# Substitutions in a minibinder against a DUF4258 protein

An arginine rises from a β-strand of the DUF4258 domain-containing protein of *Salinibacter ruber*, placing a positive charge among hydrophobic side chains and near an acidic loop. A 91-residue minibinder was modelled against this site and then altered step by step. All structures and binding effects described here were computed, and none was measured.

Target sequence: MTSVPYPDNIAYTAHAVQQMDQRGIAKNVVEKALANGEVIEEYETDEEARYLVHWNEEIQQYTRHIHVVAADQAHGRTVVITAYDPRSQADRWSNDFRTRVD

Starting binder: NILSAKGPSKKTRKKIRKILKKILKILKKIKKADPGNEELKEIVFYAEGFALAGIQFLEDIMDAAKEIQEVVPDNKKIQKLAKKIIKLLNQ

Predicted starting complex, target first:
């Protein structure tokens, strides 16, 4: 899949809220990422689908990149597991932060 | 120490992926050991997400293991399983 399946029905784990607060990432940024971003990785599981979303936006003179780890839940709900700025892990990602460097 | 590795070698990344697979198995056992505990289930849920998402989340898994211990302090089986996760992350 290339788009988030349920981008308008969003819940957050308590852990996700704590990490987002620590990282200065507002819920509205995550919600833009889920609505407009691209699923760049899907994780095999025998339970709810889990995936990684990439989104970028232009902020004045630079591009801000956001990664969101999310899961589908029953009844068309998306649960945010965490969000982070992949520049904090730049050595693990391509320059556009869409492809993992293994 | 795998927790402090930034930009780890290919060999170290393979070791970490093997550790993450072990952690996923332990999390499944934790979930089964107290299946009616909704607070525990939520922590296990996001810990599984971190382990599946990869090596960039090792510290988040450590935090989750410690939260599991706090949520079920009197469950000896779960305490042992959470300590095993912590031990795997500290090698």
């Amino acid at each position: 899949m290339t788009s988030v399946p349920y981008p308008d029905n969003i819940a957050y784990t308590a852990h996700a809220v704590q990490q987002m607060d620590q990282r200065g990432i507002a819920k509205n940024v995550v919600e833009k990422a889920l609505a407009n971003g691209e699923v760049i990785e899907e994780y095999e599981t025998d339970e709810e689908a889990r995936y990684l979303v990439h989104w970028n936006e232009e902020i004045q003179q630079y591009t801000r990149h956001i990664h969101v780890v999310a899961a589908d839940q029953a009844h068309g709900r998306t649960v945010v597991i965490t969000a982070y700025d992949p520049r904090s892990q730049a050595d693990r990602w391509s320059n556009d932060f869409r492809t993992r460097v293994d | 120490n795998i927790l402090s590795a930034k930009g780890p070698s290919k060999k170290t990344r393979k070791k970490i992926r093997k550790i993450l697979k072990k952690i996923l198995k332990i999390l499944k056992k934790i979930k089964k050991a107290d299946p009616g505990n909704e607070e525990l289930k939520e922590i296990v849920f996001y810990a599984e997400g971190f382990a599946l998402a990869g090596i960039q989340f090792l510290e988040d898994i450590m935090d989750a293991a410690k939260e599991i211990q706090e949520v079920v302090p009197d469950n000896k089986k779960i305490q042992k399983l959470a300590k095993k996760i912590i031990k795997l992350l500290n090698q």

That arginine is target R50. The binder's second helix and the following loop lay across the strands around it, while the first and third helices reached charged residues at the edges. Each step began from the best design so far, called the parent.

## Step 1: G7K, F45E, L52Y and A53Y

Binder G7 grazed target D91, F45 rested on target R50, A71, V79 and I81, and binder L52 and A53 leaned on target Y43. The prediction placed the four substitutions far below the parent. No reliable pose emerged. Putting glutamate on a largely hydrophobic patch may have hurt, but no single substitution can be blamed.

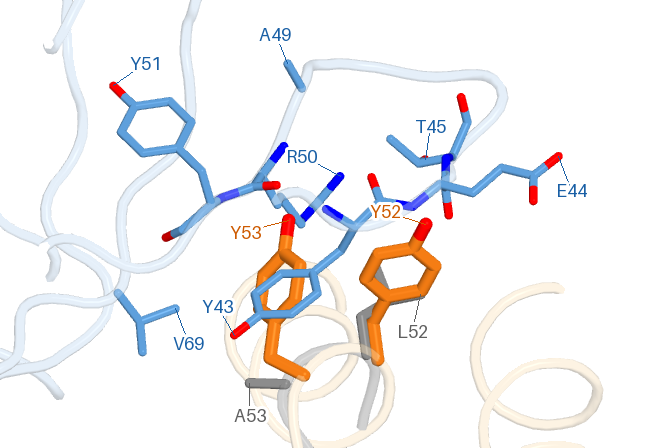
A53Y and L52Y laid onto the parent's pose near target Y43, R50 and V69, with old side chains gray, new ones orange and target residues blue. Dashes in these pictures mark polar contacts in a single prediction; the text goes by what most predictions agree on, which may be fewer bonds.

## Step 2: R17M

R17, in the binder's first helix, formed a salt bridge with target D102. For predicted binding, R17M was about neutral, and the parent stayed. Methionine found no lasting partner, and binder R13 lost its hydrogen bond to target D102, suggesting that these links mattered little.

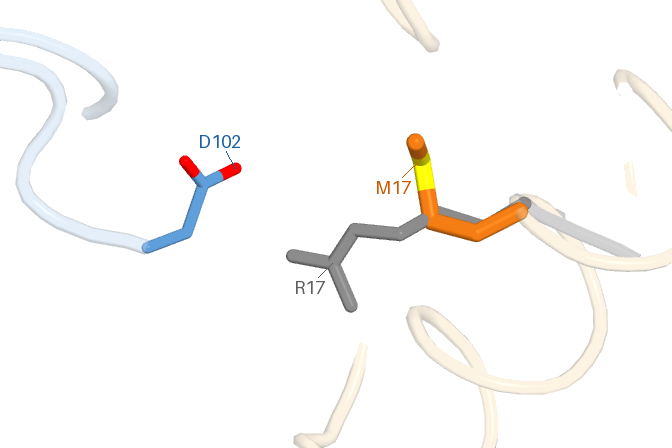
R17M beside target D102.

## Step 3: Y46F, A53K, F57K and D60N

Binder Y46 touched target T13 and H15, A53 met target Y43, F57 covered target V69, T82 and Y84, and D60 bonded to target Q19 and R23. The substitutions yielded a binder expected to grip far less firmly. It could not be placed with confidence, perhaps because lysines suit those uncharged surfaces poorly.

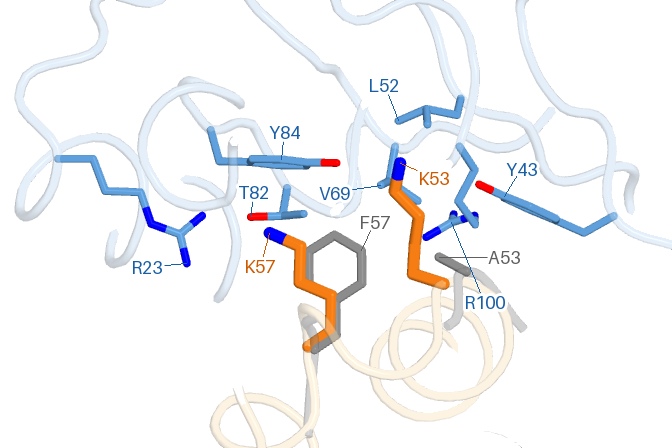
F57K and A53K laid onto the parent's pose near target Y43, V69, T82 and Y84.

## Step 4: P8L, I43V, A51V and D74K

Of these binder residues, only P8 reached the target, brushing its R92. With all four substituted, modelled binding strengthened, and this design became the parent. None of the new side chains made steady contact, and binder I55 left target R92, so the contacts do not explain the gain.

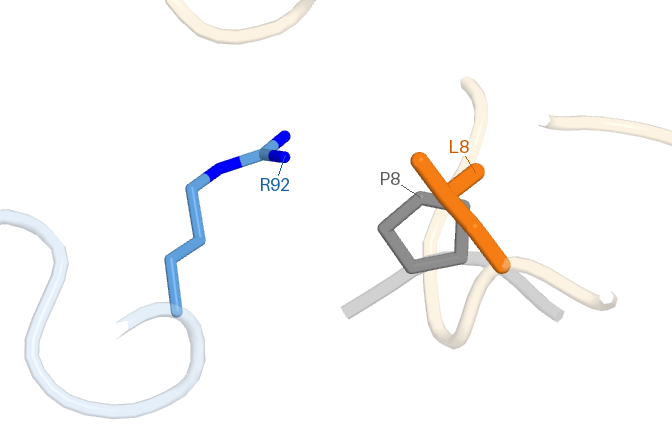
P8L near target R92.

## Step 5: F45Y and A53F

In the binder's second helix, F45 sat on target R50, A71, V79 and I81, and A53 on target Y43. With both replaced, predicted engagement was worse. Y45 hydrogen-bonded to target E48 but gave up A71 and V79, while F53 spread across more of the strands. Lost hydrophobic packing or crowding could be responsible.

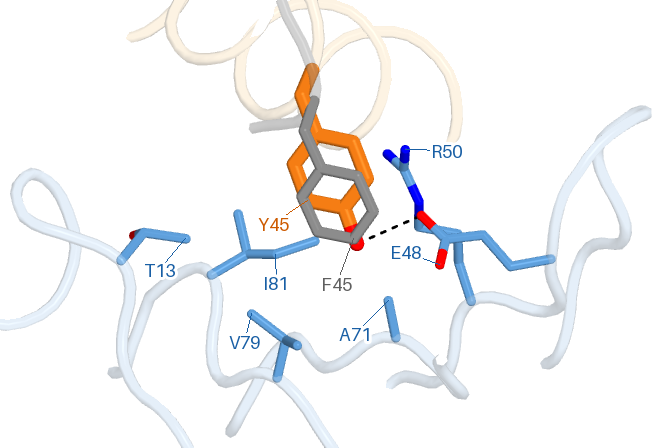
F45Y among target E48, R50, A71, V79 and I81.

## Step 6: G49S

Binder G49, in the same helix, only skimmed target R50, V69 and I81. The prediction put G49S above the parent, and it was carried forward. Serine hydrogen-bonded to target R50 and nestled against R50 and I81, probably filling a small gap while offering the arginine a polar partner.

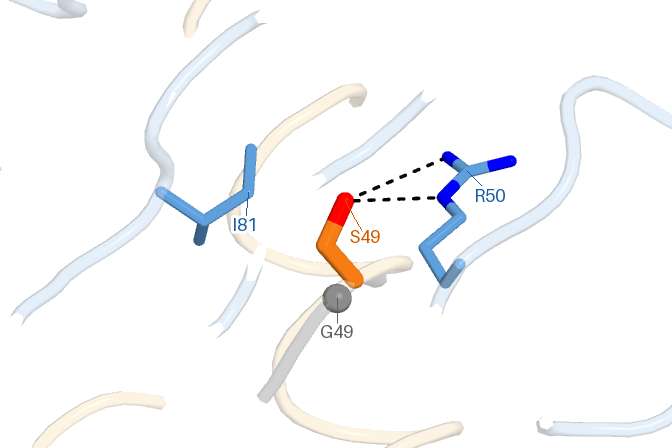
G49S with target R50 and I81.

## Step 7: I55E

Binder loop residue I55 had no steady contact in this parent. For computed binding, I55E was strongly detrimental, even though glutamate formed a salt bridge with target R92. That pairing may not have repaid the cost of pulling water away from the charges.

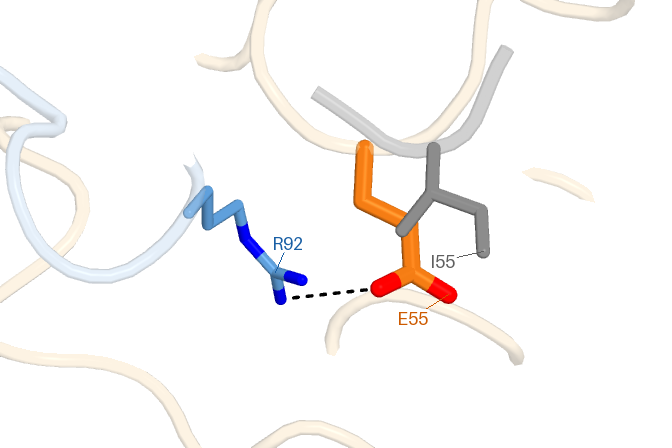
I55E beside target R92.

## Step 8: A53M and D60S

Binder A53 touched target Y43, and D60, in the third helix, hydrogen-bonded to target H15 and Q19. The pair of substitutions gave a much weaker predicted grip. Methionine added contacts with target L52 and V69, but serine held nothing. Either bulk at 53 or the missing carboxylate could explain the drop.

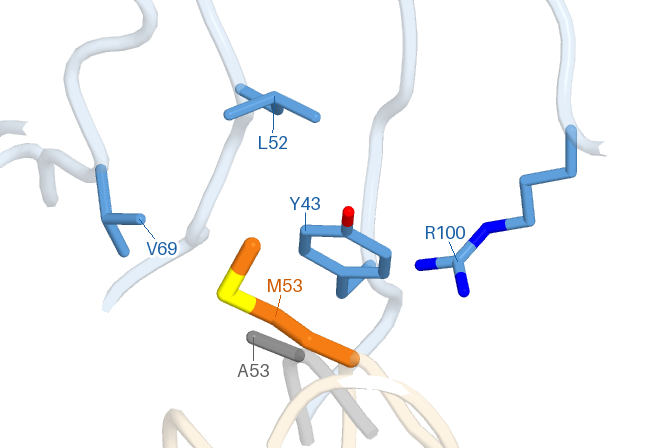
A53M with target Y43, L52, V69 and R100.

## Step 9: A53F and Q56Y

Binder A53 lay against target Y43, while loop residue Q56 touched target R92 and hydrogen-bonded to R100. When both became aromatic, modelled binding weakened sharply. F53 reached across the strands, and Y56 added partners including target W93, V101 and D102. The extra contacts may have come with strain.

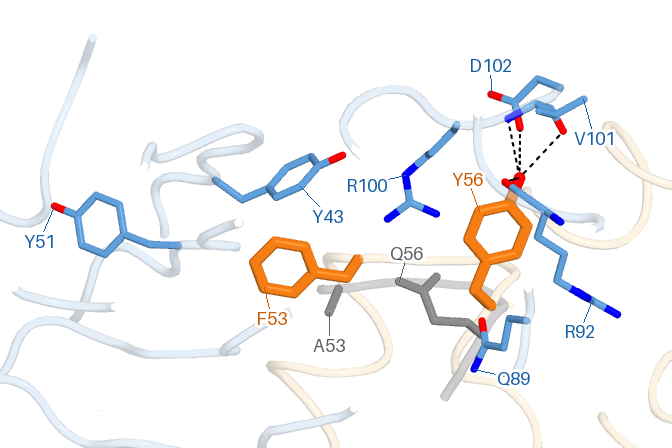
Q56Y and A53F with target Y43, Y51, R92, R100 and D102.

## Step 10: Q56G

This step removed the binder side chain that met target R92 and R100. With Q56G in place, the target was predicted to be engaged less well. Glycine made only a backbone hydrogen bond to target Q89, and probably loosened the loop too.

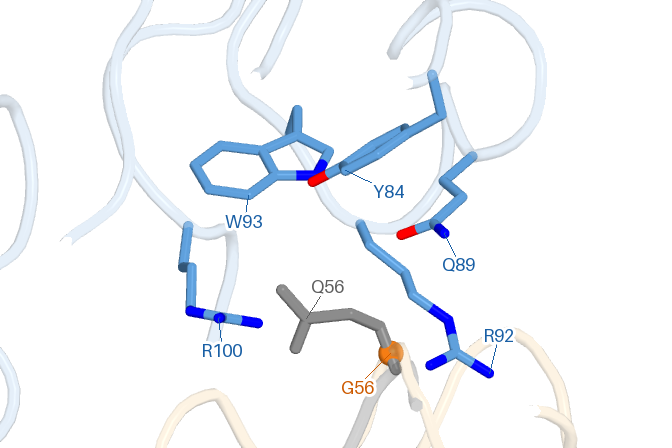
Q56G near target Q89, R92 and R100.

## Step 11: L52D

Binder L52, late in the second helix, rested against target T45 and R50. The calculation placed L52D far below the parent. Aspartate merely grazed target Y43 and E44, and binder F50 lost target I81 and T82. A short, negative side chain likely packs poorly and is unwelcome beside the acidic loop.

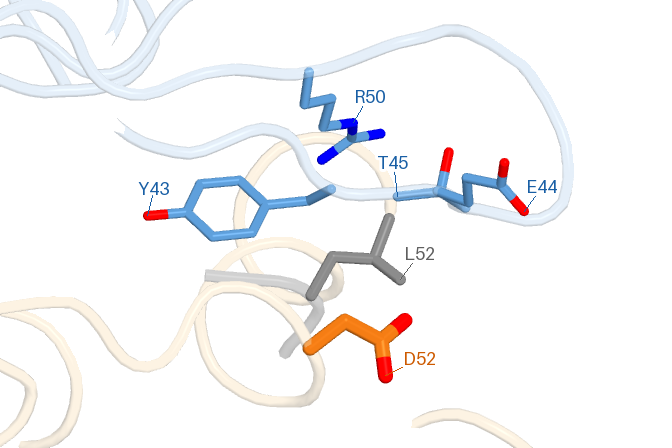
L52D with target Y43, E44, T45 and R50.

## Step 12: K28I

K28, in the binder's first helix, now only brushed target D46 and E47. K28I was highly detrimental to predicted binding. Isoleucine made no steady contact. Losing so light a touch hardly explains the effect, though longer-range attraction to the acidic loop might.

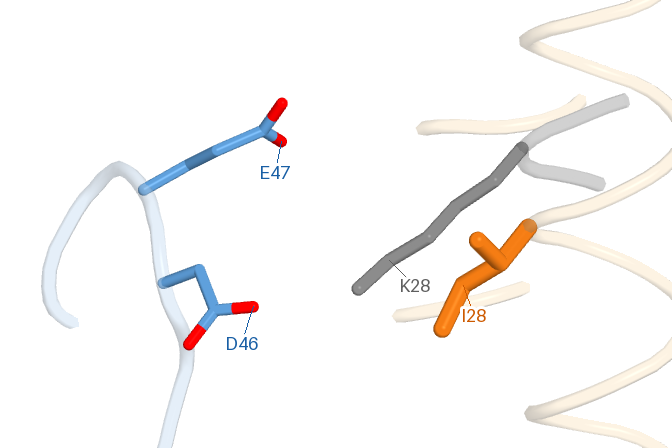
K28I near target D46 and E47.

## Step 13: S49G and D60P

Binder S49 hydrogen-bonded to target R50, and D60 to target H15 and Q19. Replacing both yielded a binder expected to hold far less firmly, with no dependable pose. S49G undid an earlier gain, and proline may also have distorted the third helix.

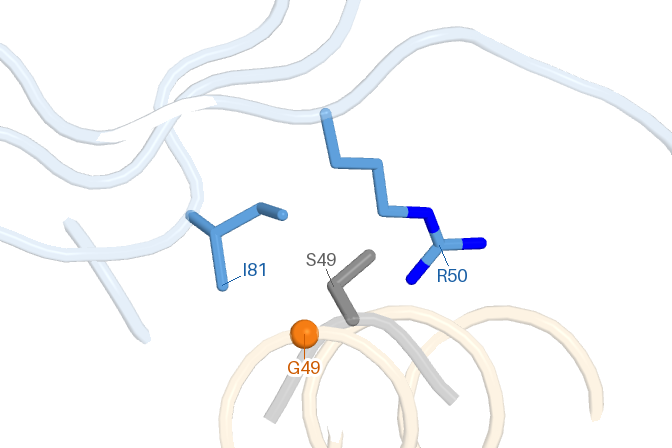
S49G with target R50 and I81.

## Step 14: F50T

The ring of binder F50 lay against target H15, I81 and T82. When F50T was applied, computed binding weakened. Threonine kept no steady contact, and target Q19 traded its hydrogen bond with binder D60 for one with Y46. The smaller, more polar side chain probably supplied too little hydrophobic surface.

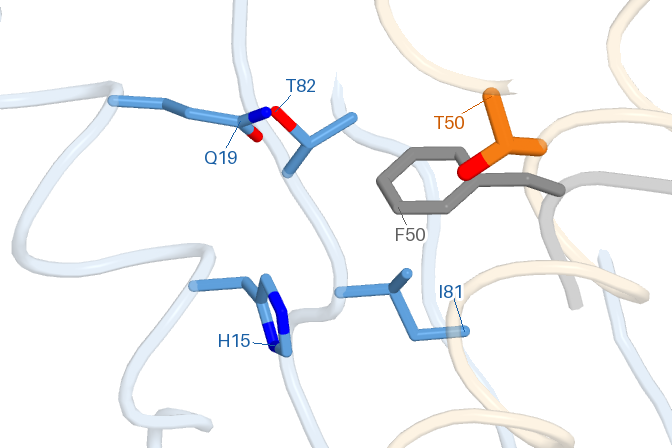
F50T with target H15, Q19, I81 and T82.

## Step 15: R13Y and K28R

Binder R13 lightly touched target D102, as K28 did target D46 and E47. With both substituted, modelled engagement was poorer. Neither new residue held the target and the pose shifted, so keeping a positive charge at 28 was not enough in this combination.

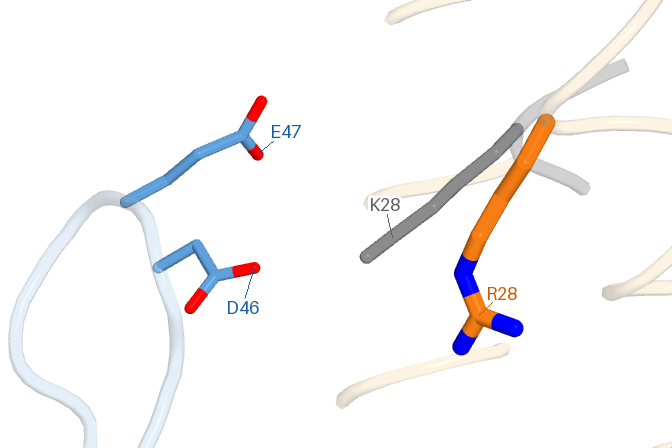
K28R near target D46 and E47.

## Step 16: F50I and V72A

Binder F50 covered target H15, I81 and T82, whereas V72, in a binder loop, had no steady contact. The prediction ranked the pair above the parent, and both were kept. I50 only skimmed target I81 and T82, while binder E42 and Y46 gained hydrogen bonds to target H15 and Q19, respectively. Isoleucine may have made room while staying more hydrophobic than threonine, but V72A could share the credit.

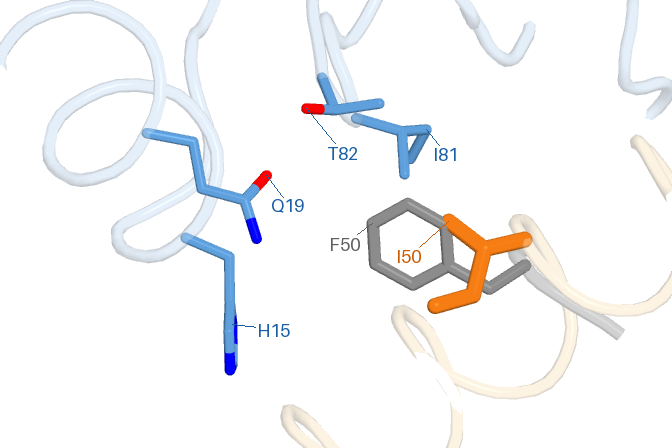
F50I with target H15, Q19, I81 and T82.

## Step 17: Q56T

Binder Q56 now hydrogen-bonded to target Y84 and R100 and touched Q89. Q56T gave a looser predicted grip. Threonine rested on target Y84 and Q89 but made neither hydrogen bond, presumably for lack of reach.

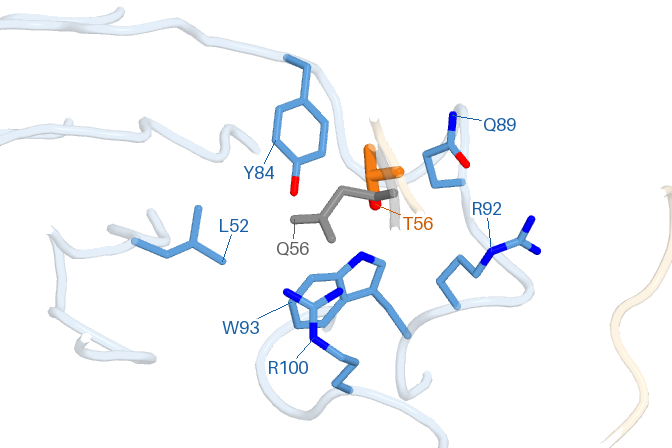
Q56T with target Y84, Q89 and R100.

## The resulting design

The best design came from step 16 and was predicted to bind far better than the start. It carried P8L, I43V, G49S, F50I, A51V, V72A and D74K.

Final binder: NILSAKGLSKKTRKKIRKILKKILKILKKIKKADPGNEELKEVVFYAESIVLAGIQFLEDIMDAAKEIQEVAPKNKKIQKLAKKIIKLLNQ

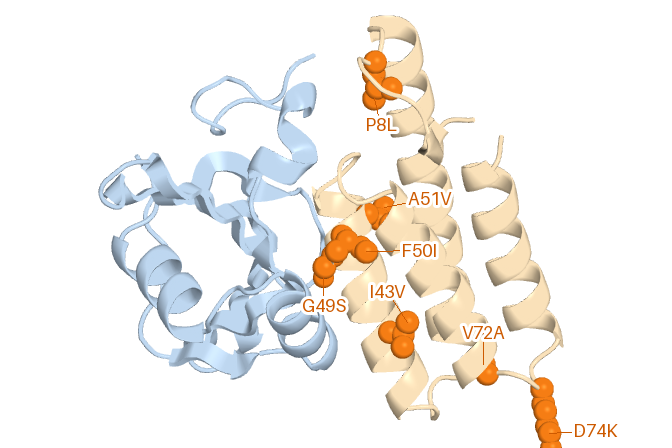
The final complex, with the target pale blue, the binder pale orange and side chains that differ from the start as orange spheres.

## What this target wants

The predictions favor a binder that surrounds target R50 with hydrophobic side chains at 45 and 52 and a small hydrogen-bonding serine at 49, the only substitution that helped when made alone. In the following binder loop, they favor glutamine's polar reach at 56, toward target Y84 and R100. The best design also kept F57 over the strands, D60 paired with target R23 and K28 facing the acidic loop, although F45, F57 and D60 were never changed individually. At binder position 50, a hydrophobic residue appears preferable to threonine.

The predictions argue against acids at binder positions 52 and 55, shorter residues at 56 and replacing the lysine at 28. Alanine looks safest at 53, since every design with something larger fared worse, though always alongside other substitutions. On this surface, added bulk or a new salt bridge did not guarantee better predicted binding.